Q: The target is an IclR family transcriptional regulator from Pseudomonadota.

Target sequence: MEHDQTPTADDSTPAGSAILRAMRVMEAIASTEVPPQLADICKTVGLPKPTVFRILATLEAAGLVGREPGSKRYHCGRRLSALAGNVLLNSPTRAARHAILEELVEHTGETCNLTIPNGNAVIYLDRVETAWPLRIALGAGSSVPLHASASGKLFLAHMPKRSRERFIRQSPLVRHTRKTLTDAGALAAELDRVRDQGYATDDEEYLAGICCLAVPVHDPDGRVIAALAMHAPVPRLPLTDAMQFLPAMQLAAEAMAQTIDWSAT

Starting minibinder: MIEQVEEMMRTFEYFREILERGDDEILDEALSSYEFDPDAFPGRDPEDRELMQEVARLFERAMRTSDRSTRKELFENMYEILELLM

A model of the two together, with the target as the first chain:
């Protein structure tokens, strides 16, 4: 039995293989802040529309890319984000990253974590818990709502404007506490403040009795790629008092950025 | 050590306040995010460590029940035991 194949010029080289073409499509989607449409992807990867359309259908079915309902714009899917998180979790710089969190927790006395976005949720890459007997323990891989958590609001505020506005209009803004922002206008205003001030807070918006302070970790191009967050019981450390640690958190986030391998090797 | 006990007492009082407001479901969510490790308490006295273990057991029960009157009693008991550690 022979392989029945209709070769193209691209199939005769490693760059033209089906696997490598799919990789280039995923890279085109992952490398832009504005989610691209089919035409944008075709221009970037240099492939015909029918070819790119079939690749996107396969990647979408596999969870590697996605589209918002009613949208023709493609974004990284949850499976691709999870793969990227696993690469970061197991990177050679993990020990240096963890040491920065340990130092921050020693200084603040409160649990700190590092997260990356994954669709409408976040992935915990690392966490160091406080030594207190009663402590906040959000497990690795836990999902928290974007609109009600400090890290989530930080990621929303730094999404491309069109994507952020769509999230606000289309997502159910589930009430978790009396303080949760459930009005689209109120959330939009909050995200503007987060963007302007360069940090996010959660004052009992997700969990009663718990406050959170989150700062961005930037890539070399200034894009927000992760969040460094501190979580504290309000009776132990009210948010107004937690703000004293903002400079330490910002320095830790800068150090954290230096540990990530940005190499395009 | 006394600072840790005082902080726990303030946290449990805050939970009691949530319960008194009738925010039972909100309290359920908040409690589920906590972990209580009595072994992290830097106890020097076996009796103090035993009292902290009892607080941890009561906390676990408070996490598992949604009955308001049972929870209220559990938080009161936890607070009273913590007072003995002062």
């Amino acid at each position: 039995m022979e392989h029945d194949q209709t070769p193209t010029a691209d199939d005769s080289t490693p760059a033209g293989s089906a696997i490598l073409r799919a990789m280039r499509v995923m890279e085109a989607i992952a490398s832009t802040e504005v989610p691209p449409q089919l035409a944008d992807i075709c221009k970037t990867v240099g492939l015909p529309k029918p070819t790119v359309f079939r690749i996107l259908a396969t990647l979408e079915a596999a969870g590697l890319v996605g589209r918002e309902p009613g949208s023709k714009r493609y974004h990284c899917g949850r499976r691709l984000s999870a793969l990227a998180g696993n690469v970061l979790l197991n990177s050679p710089t993990r020990a240096a990253r963890h040491a920065i969190l340990e130092e921050l927790v020693e200084h603040t006395g409160e649990t700190c974590n590092l997260t990356i976005p994954n669709g409408n949720a976040v992935i915990y890459l690392d966490r160091v818990e406080t030594a207190w007997p009663l402590r906040i323990a959000l497990g690795a891989g836990s999902s928290v709502p974007l609109h009600a958590s400090a890290s989530g609001k930080l990621f929303l505020a730094h999404m491309p404007k069109r994507s952020r506005e769509r999230f606000i209009r289309q997502s159910p803004l589930v009430r978790h506490t009396r303080k949760t922002l459930t009005d689209a206008g109120a959330l939009a205003a909050e995200l503007d403040r987060v963007r302007d001030q360069g940090y996010a807070t959660d004052d009992e918006e997700y969990l009663a009795g718990i406050c959170c302070l989150a700062v961005p970790v930037h890539d070399p191009d200034g894009r927000v790629i992760a969040a460094l967050a501190m979580h504290a019981p309000v009776p132990r450390l009210p948010l107004t008092d937690a703000m004293q640690f903002l400079p330490a958190m910002q320095l830790a986030a800068e150090a954290m950025a230096q540990t990530i391998d940005w190499s395009a090797t | 050590m006394i600072e840790q006990v005082e902080e726990m007492m303030r946290t449990f009082e805050y939970f009691r306040e949530i319960l008194e407001r009738g925010d039972d479901e909100i309290l359920d969510e908040a409690l589920s995010s906590y972990e209580f490790d009595p072994d992290a308490f830097p106890g020097r006295d076996p009796e103090d460590r035993e009292l902290m273990q009892e607080v941890a057991r009561l906390f676990e029960r408070a996490m598992r029940t949604s009955d308001r009157s049972t929870r209220k009693e559990l938080f009161e008991n936890m607070y009273e035991i913590l007072e003995l550690l002062m």

A: All structures and binding outcomes here are computational predictions, and none has been measured.

Q: The first mutant carries E7D and T11H in the binder's first helix. Is it predicted to bind more strongly than the starting design, or more weakly?

A: More strongly. Like the glutamate before it, Asp7 touches the target's Trp132 and Arg236, but it adds a salt bridge to that arginine. Thr11 reached only target Leu134, whereas the histidine ring also meets Pro233, Pro235 and Arg236. Either edit could be responsible. Both carry forward, making this the parent, the best design so far.

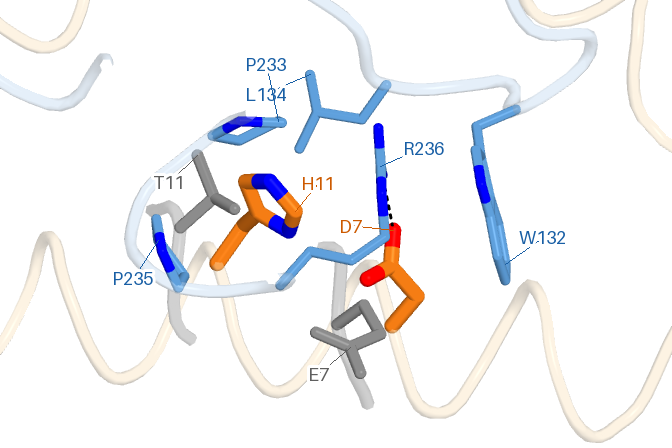
E7D and T11H beside target Trp132, Leu134, Pro233, Pro235 and Arg236, with old side chains gray, new ones orange and target residues blue. Dashes in these pictures mark polar contacts in a single prediction; the text follows the consensus of the predictions, so the two can differ.

Q: Are D7K and A30E a predicted gain, loss or neutral change?

A: A large loss, with no reliable bound arrangement to inspect. Lysine would put a positive charge where Asp7 paired with target Arg236. In the second helix, glutamate would bring a charge to where Ala30 rested against target Ala208. Both are plausible liabilities, and the parent stays.

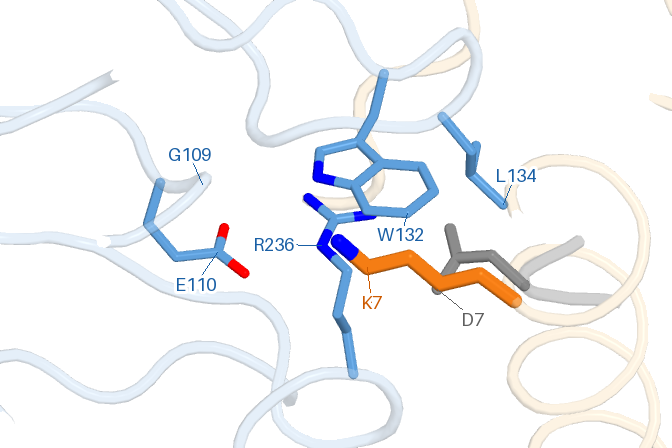
D7K laid onto the parent's pose, near target Trp132, Leu134 and Arg236.

Q: Is predicted binding diminished by D7Y with D37F?

A: Yes, so neither is kept. Tyr7 still touches target Trp132 and Arg236, and Phe37, in the loop after the binder's strand, retains the backbone hydrogen bond to target Pro133. But the aspartates' salt bridges, to target Arg236 and Arg135 respectively, are gone. Aromatic contact seems a poor substitute for charge pairing at one or both sites.

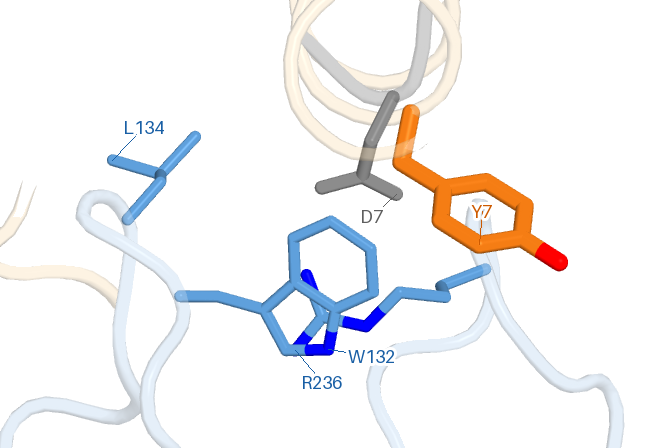
D7Y among target Trp132, Leu134 and Arg236.

Q: How would you classify the expected effect of D7E, F12Y and S33L on affinity?

A: Strongly detrimental, and the parent stands. No dependable complex emerges, so the cause is uncertain. Asp7 paired with target Arg236, while Phe12 only grazed Leu134. Ser33, at the end of the second helix, hydrogen-bonded to the backbone of target Ala208, which a leucine side chain cannot do.

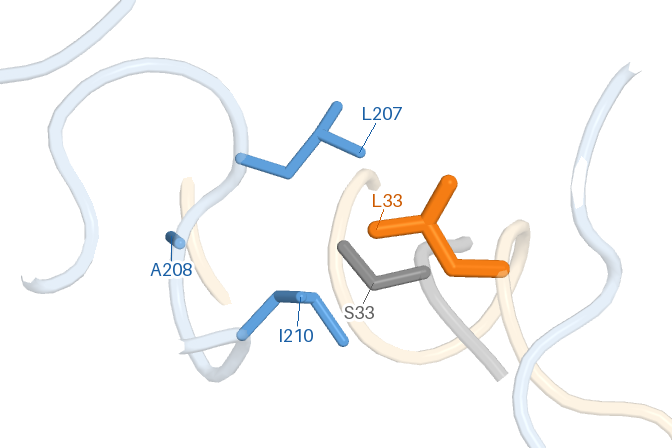
S33L near target Leu207, Ala208 and Ile210.

Q: Does D7E alone favor or disfavor binding in the model?

A: It disfavors it heavily and is dropped. Yet Glu7 keeps the contact with target Trp132 and the salt bridge to Arg236. Nearby, binder Gln4 and Ala40 lose touch with target Pro133. The extra methylene may shift how the binder sits, but the contacts don't explain so large a fall. Negative charge alone is evidently insufficient here.

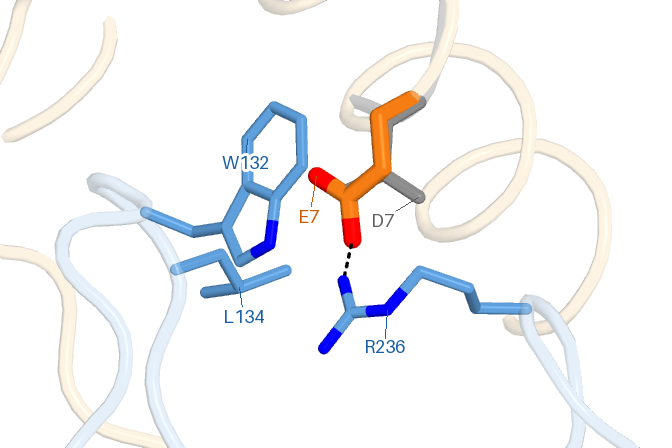
D7E beside target Trp132, Leu134 and Arg236.

Q: Could A30V boost binding?

A: Yes, it is predicted to, and Val30 joins the parent. Like alanine, it sits against target Ala208, and its extra methyl groups probably fill that small nonpolar site better. Binder Met8 and Tyr34 gain contacts with target Pro133 and Leu134, respectively. The improvement comes despite lost hydrogen bonds from binder Tyr14 to target Glu204 and from Ser33 to Ala208.

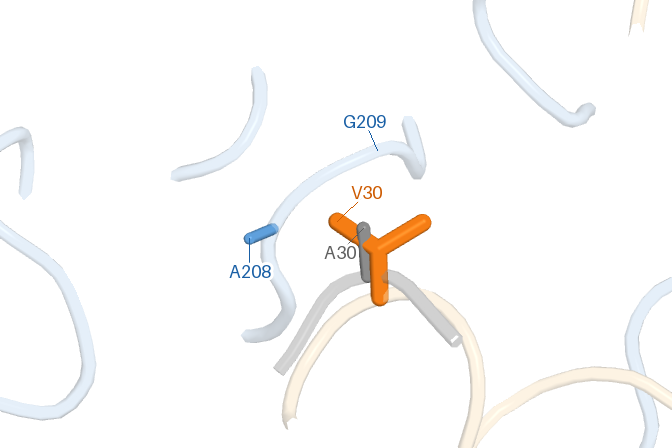
A30V next to target Ala208 and Gly209.

Q: With R10W, H11L and Y14W in the first helix, should we expect a stronger or weaker binder than the parent?

A: A much weaker one, so all are discarded. Arg10 brushed target Pro235, while Trp10 finds no lasting partner. Leu11 keeps most of histidine's neighbors but trades target Arg236 for Trp132. Trp14 retains tyrosine's contact with target Pro235 and adds Gly209. More hydrophobic bulk doesn't help in this combination, though no single edit can be blamed.

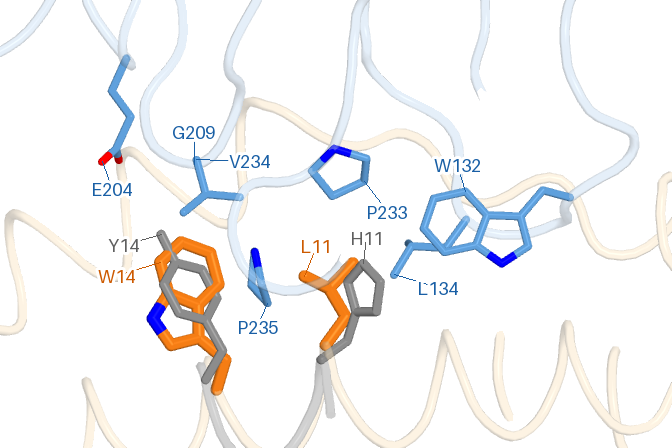
H11L and Y14W with target Trp132, Leu134, Gly209, Pro233 and Pro235.

Q: What label do the predictions give E3P with S33N: gain, loss or neutral?

A: Gain, and both are kept. Near the start of the first helix, where proline is usually tolerated, Pro3 touches target Trp132 as glutamate did. Asn33 keeps serine's backbone hydrogen bond with target Ala137, restores the bond to the Ala208 backbone, and lies against Leu207 and Ile210. Binder Tyr34 also gains a hydrogen bond to the backbone of target Gly209. The small amide appears well suited here, though its effect isn't isolated.

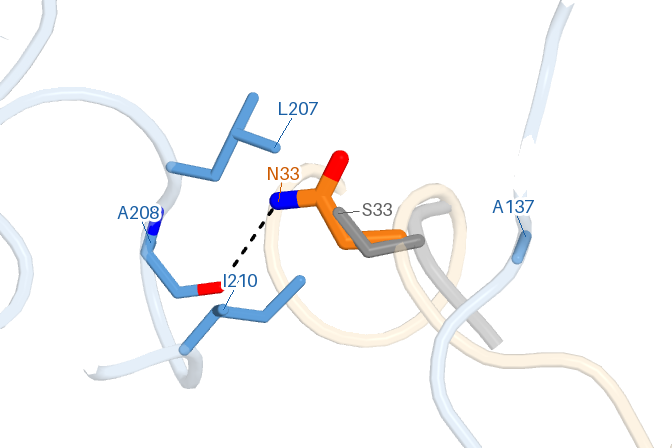
S33N among target Ala137, Leu207, Ala208 and Ile210.

Q: Does V30E diminish modelled binding?

A: Yes, severely, and valine stays. Val30 lay against target Ala208 and Gly209, but with glutamate the binder has no trustworthy placement. Those residues offer no compensating charge, and target Glu204 is nearby, so burial of the acid or repulsion may be the trouble. This also fits the earlier mutant containing A30E.

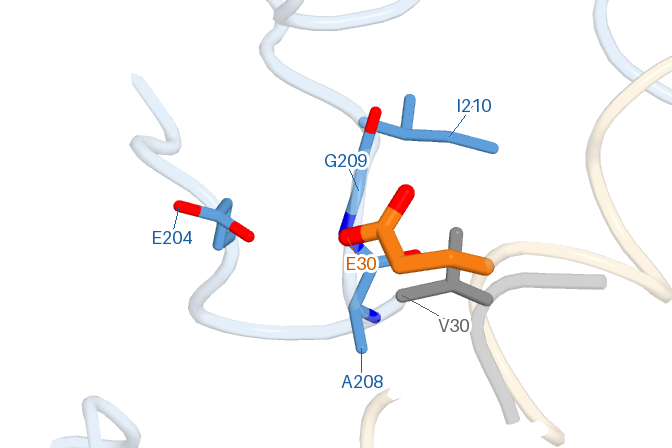
V30E laid onto the parent's pose, near target Glu204, Ala208, Gly209 and Ile210.

Q: Are R10P and V30W expected to be enhancing, neutral or detrimental?

A: Highly detrimental, leaving the parent unchanged. Pro10 gives up arginine's contact with target Pro235 and may distort the middle of the helix. Trp30 reaches beyond valine's partners to target Val234 and Pro235 and hydrogen-bonds to Glu204. Meanwhile, binder Gln4 pulls away from target Trp132 and Pro133, and Asp7 sits less closely against Arg236. Either proline or the bulky ring could be unseating the first helix.

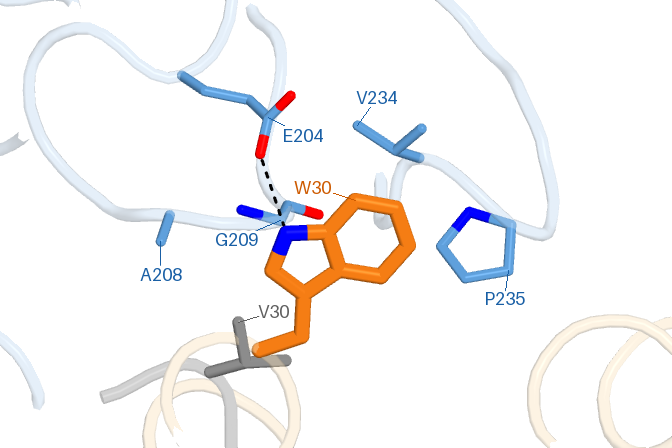
V30W with target Glu204, Ala208, Gly209, Val234 and Pro235.

Q: Do I26K, E35N and P42A together favor or disfavor predicted binding?

A: They favor it, and all enter the parent. In the second helix, Lys26 exchanges isoleucine's contact with target Arg178 for a salt bridge to Glu204. On the strand, Asn35 keeps the backbone hydrogen bond with target Arg135. It loses glutamate's salt bridge to that residue, but also removes an acid close to target Glu129. Loop position 42 makes no stable contact either way. Better charge matching is a reasonable explanation for the combined gain.

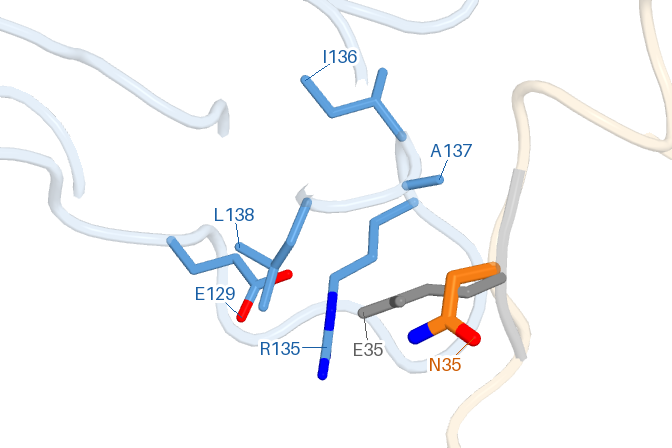
E35N near target Glu129, Arg135 and Ala137.

Q: Might D7M with N35F strengthen binding?

A: No, the prediction is weaker binding, and neither is retained. Met7 stays against target Trp132 and Arg236 but cannot form aspartate's salt bridge. Phe35 preserves the backbone bond and the contact with target Ala137, and also leans on Arg135. That added surface apparently fails to offset the missing charge pair, or is itself unhelpful.

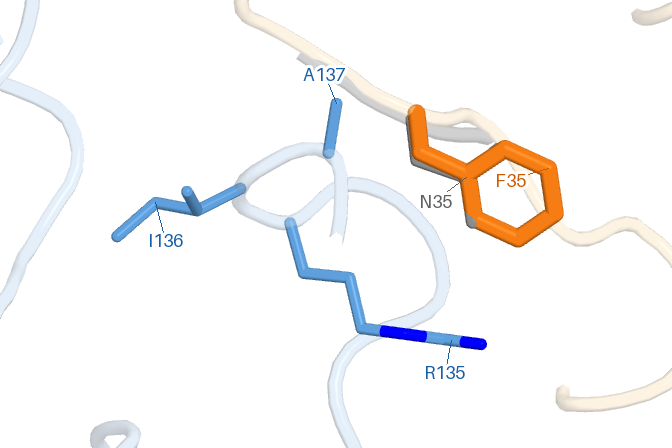
N35F beside target Arg135, Ile136 and Ala137.

Q: Is the N35G mutant modelled as stronger or weaker than the parent?

A: Neither; it comes out about the same, so Asn35 remains. Glycine loses the contact with target Ala137 but still makes the backbone hydrogen bond to Arg135. This suggests that the backbone pairing matters more here than the asparagine side chain.

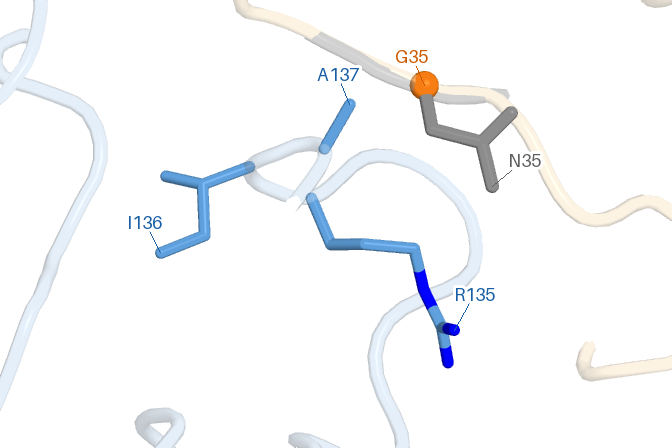
N35G alongside target Arg135, Ile136 and Ala137.

Q: Do D7L and N33Y count as a computed gain, loss or neither?

A: A large loss, and both are set aside. Leu7 keeps aspartate's neighbors without the salt bridge to target Arg236. Tyr33 still meets target Leu207 and Ile210 but lacks asparagine's hydrogen bond to Ala208. The salt bridges from binder Asp23 to target Arg178 and from Lys26 to Glu204 also vanish, hinting that the second helix has shifted.

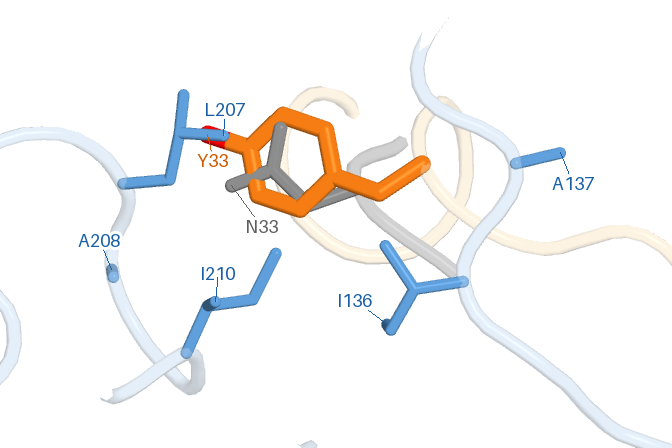
N33Y among target Ala137, Leu207, Ala208 and Ile210.

Q: Is expected binding reduced by H11E, S32V and N35I?

A: Yes, greatly, so the parent holds. Glu11 loses histidine's contacts with target Pro233 and Pro235. It forms a salt bridge to Arg236 while binder Asp7 loses its own, so the acids may compete. Val32, like serine, only skims target Ala137, and Ile35 keeps its backbone bond while adding contact with Arg135. The clearest disruption is around position 11, though the edits cannot be separated.

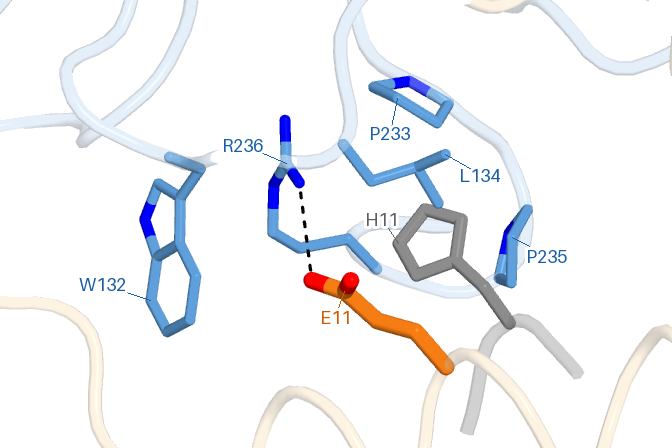
H11E with target Leu134, Pro233, Pro235 and Arg236.

Q: How do the predictions class Q4M, N33V and F41V?

A: As very detrimental, and none carries forward. In the first helix, Met4 touches target Trp132 and Pro133 as glutamine did, and loop residue Val41 meets Pro133 more firmly than phenylalanine. Val33 keeps contact with target Leu207 and Ile210 but cannot replace asparagine's side-chain hydrogen bond to Ala208. Neighboring binder Tyr34 also loses its bond to target Gly209. Those polar links to the target's loop may be what is missed.

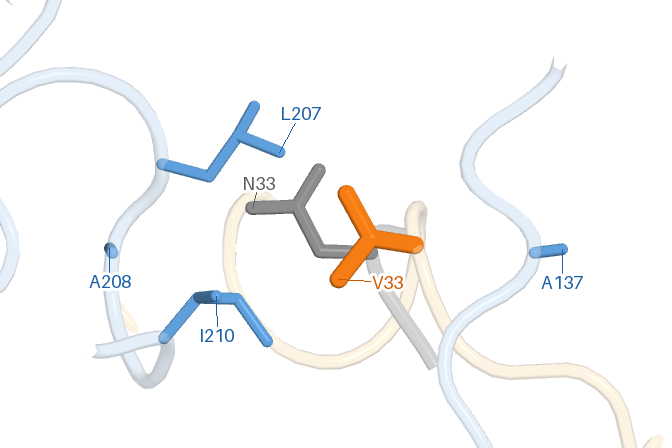
N33V near target Ala137, Leu207, Ala208 and Ile210.

Q: Is binding predicted to be favored or disfavored by Q4L with D37S?

A: Disfavored, and the parent is retained. Leu4 has the same target partners as glutamine, Trp132 and Pro133. Ser37 keeps the backbone hydrogen bond to target Pro133 but loses aspartate's contact and salt bridge with Arg135. That is the likelier cause, consistent with the mutant containing D37F, although position 37 never changes alone.

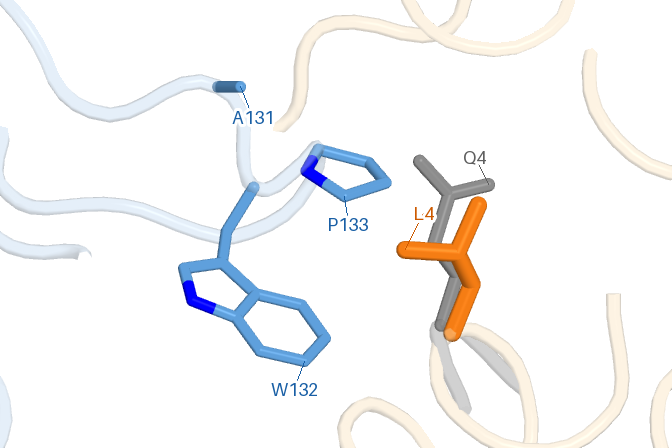
Q4L beside target Ala131, Trp132 and Pro133.

Q: Which design is best overall?

A: The one carrying E3P, E7D, T11H, I26K, A30V, S33N, E35N and P42A. It is predicted to bind far better than the starting design, with a confidently modelled interface.

Its sequence: MIPQVEDMMRHFEYFREILERGDDEKLDEVLSNYNFDPDAFAGRDPEDRELMQEVARLFERAMRTSDRSTRKELFENMYEILELLM

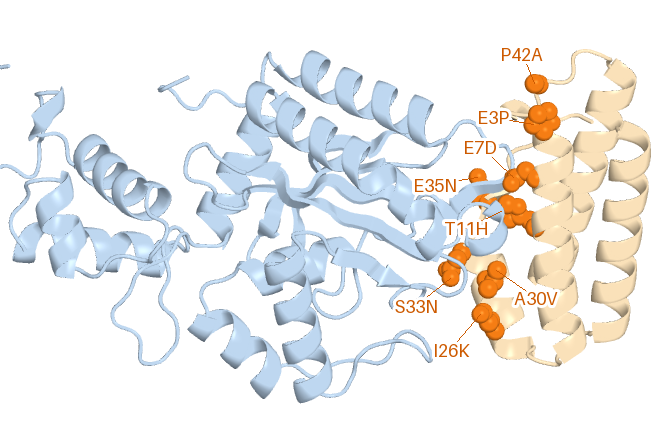
The final complex, with the target pale blue, the binder pale orange and side chains that differ from the start as orange spheres.

Q: What does this target want from a binder?

A: The predictions favor backbone pairing between binder positions 33, 35 and 37 and target Ala137, Arg135 and Pro133. Binder Phe36 and Phe59 cover target Leu134, while Tyr34 meets Gly209 and Pro233. Along the first helix, Gln4 lies against target Trp132, and His11 and Tyr14 cover the patch around Pro235.

They also favor specific charge pairs: binder Asp7 with target Arg236, Asp37 with Arg135, Asp23 with Arg178, and Lys26 with Glu204. Position 30 suits a small hydrophobic side chain such as valine, and 33 a small hydrogen-bond donor such as asparagine. Position 35 needs little side chain.

Avoid glutamate at 7 or 30, each strongly unfavorable alone in the models. With less certainty, since the edits come in combinations, avoid removing the acids at 7 and 37, replacing His11, putting proline at 10 or tryptophan at 30, and placing hydrophobic or aromatic residues at 33.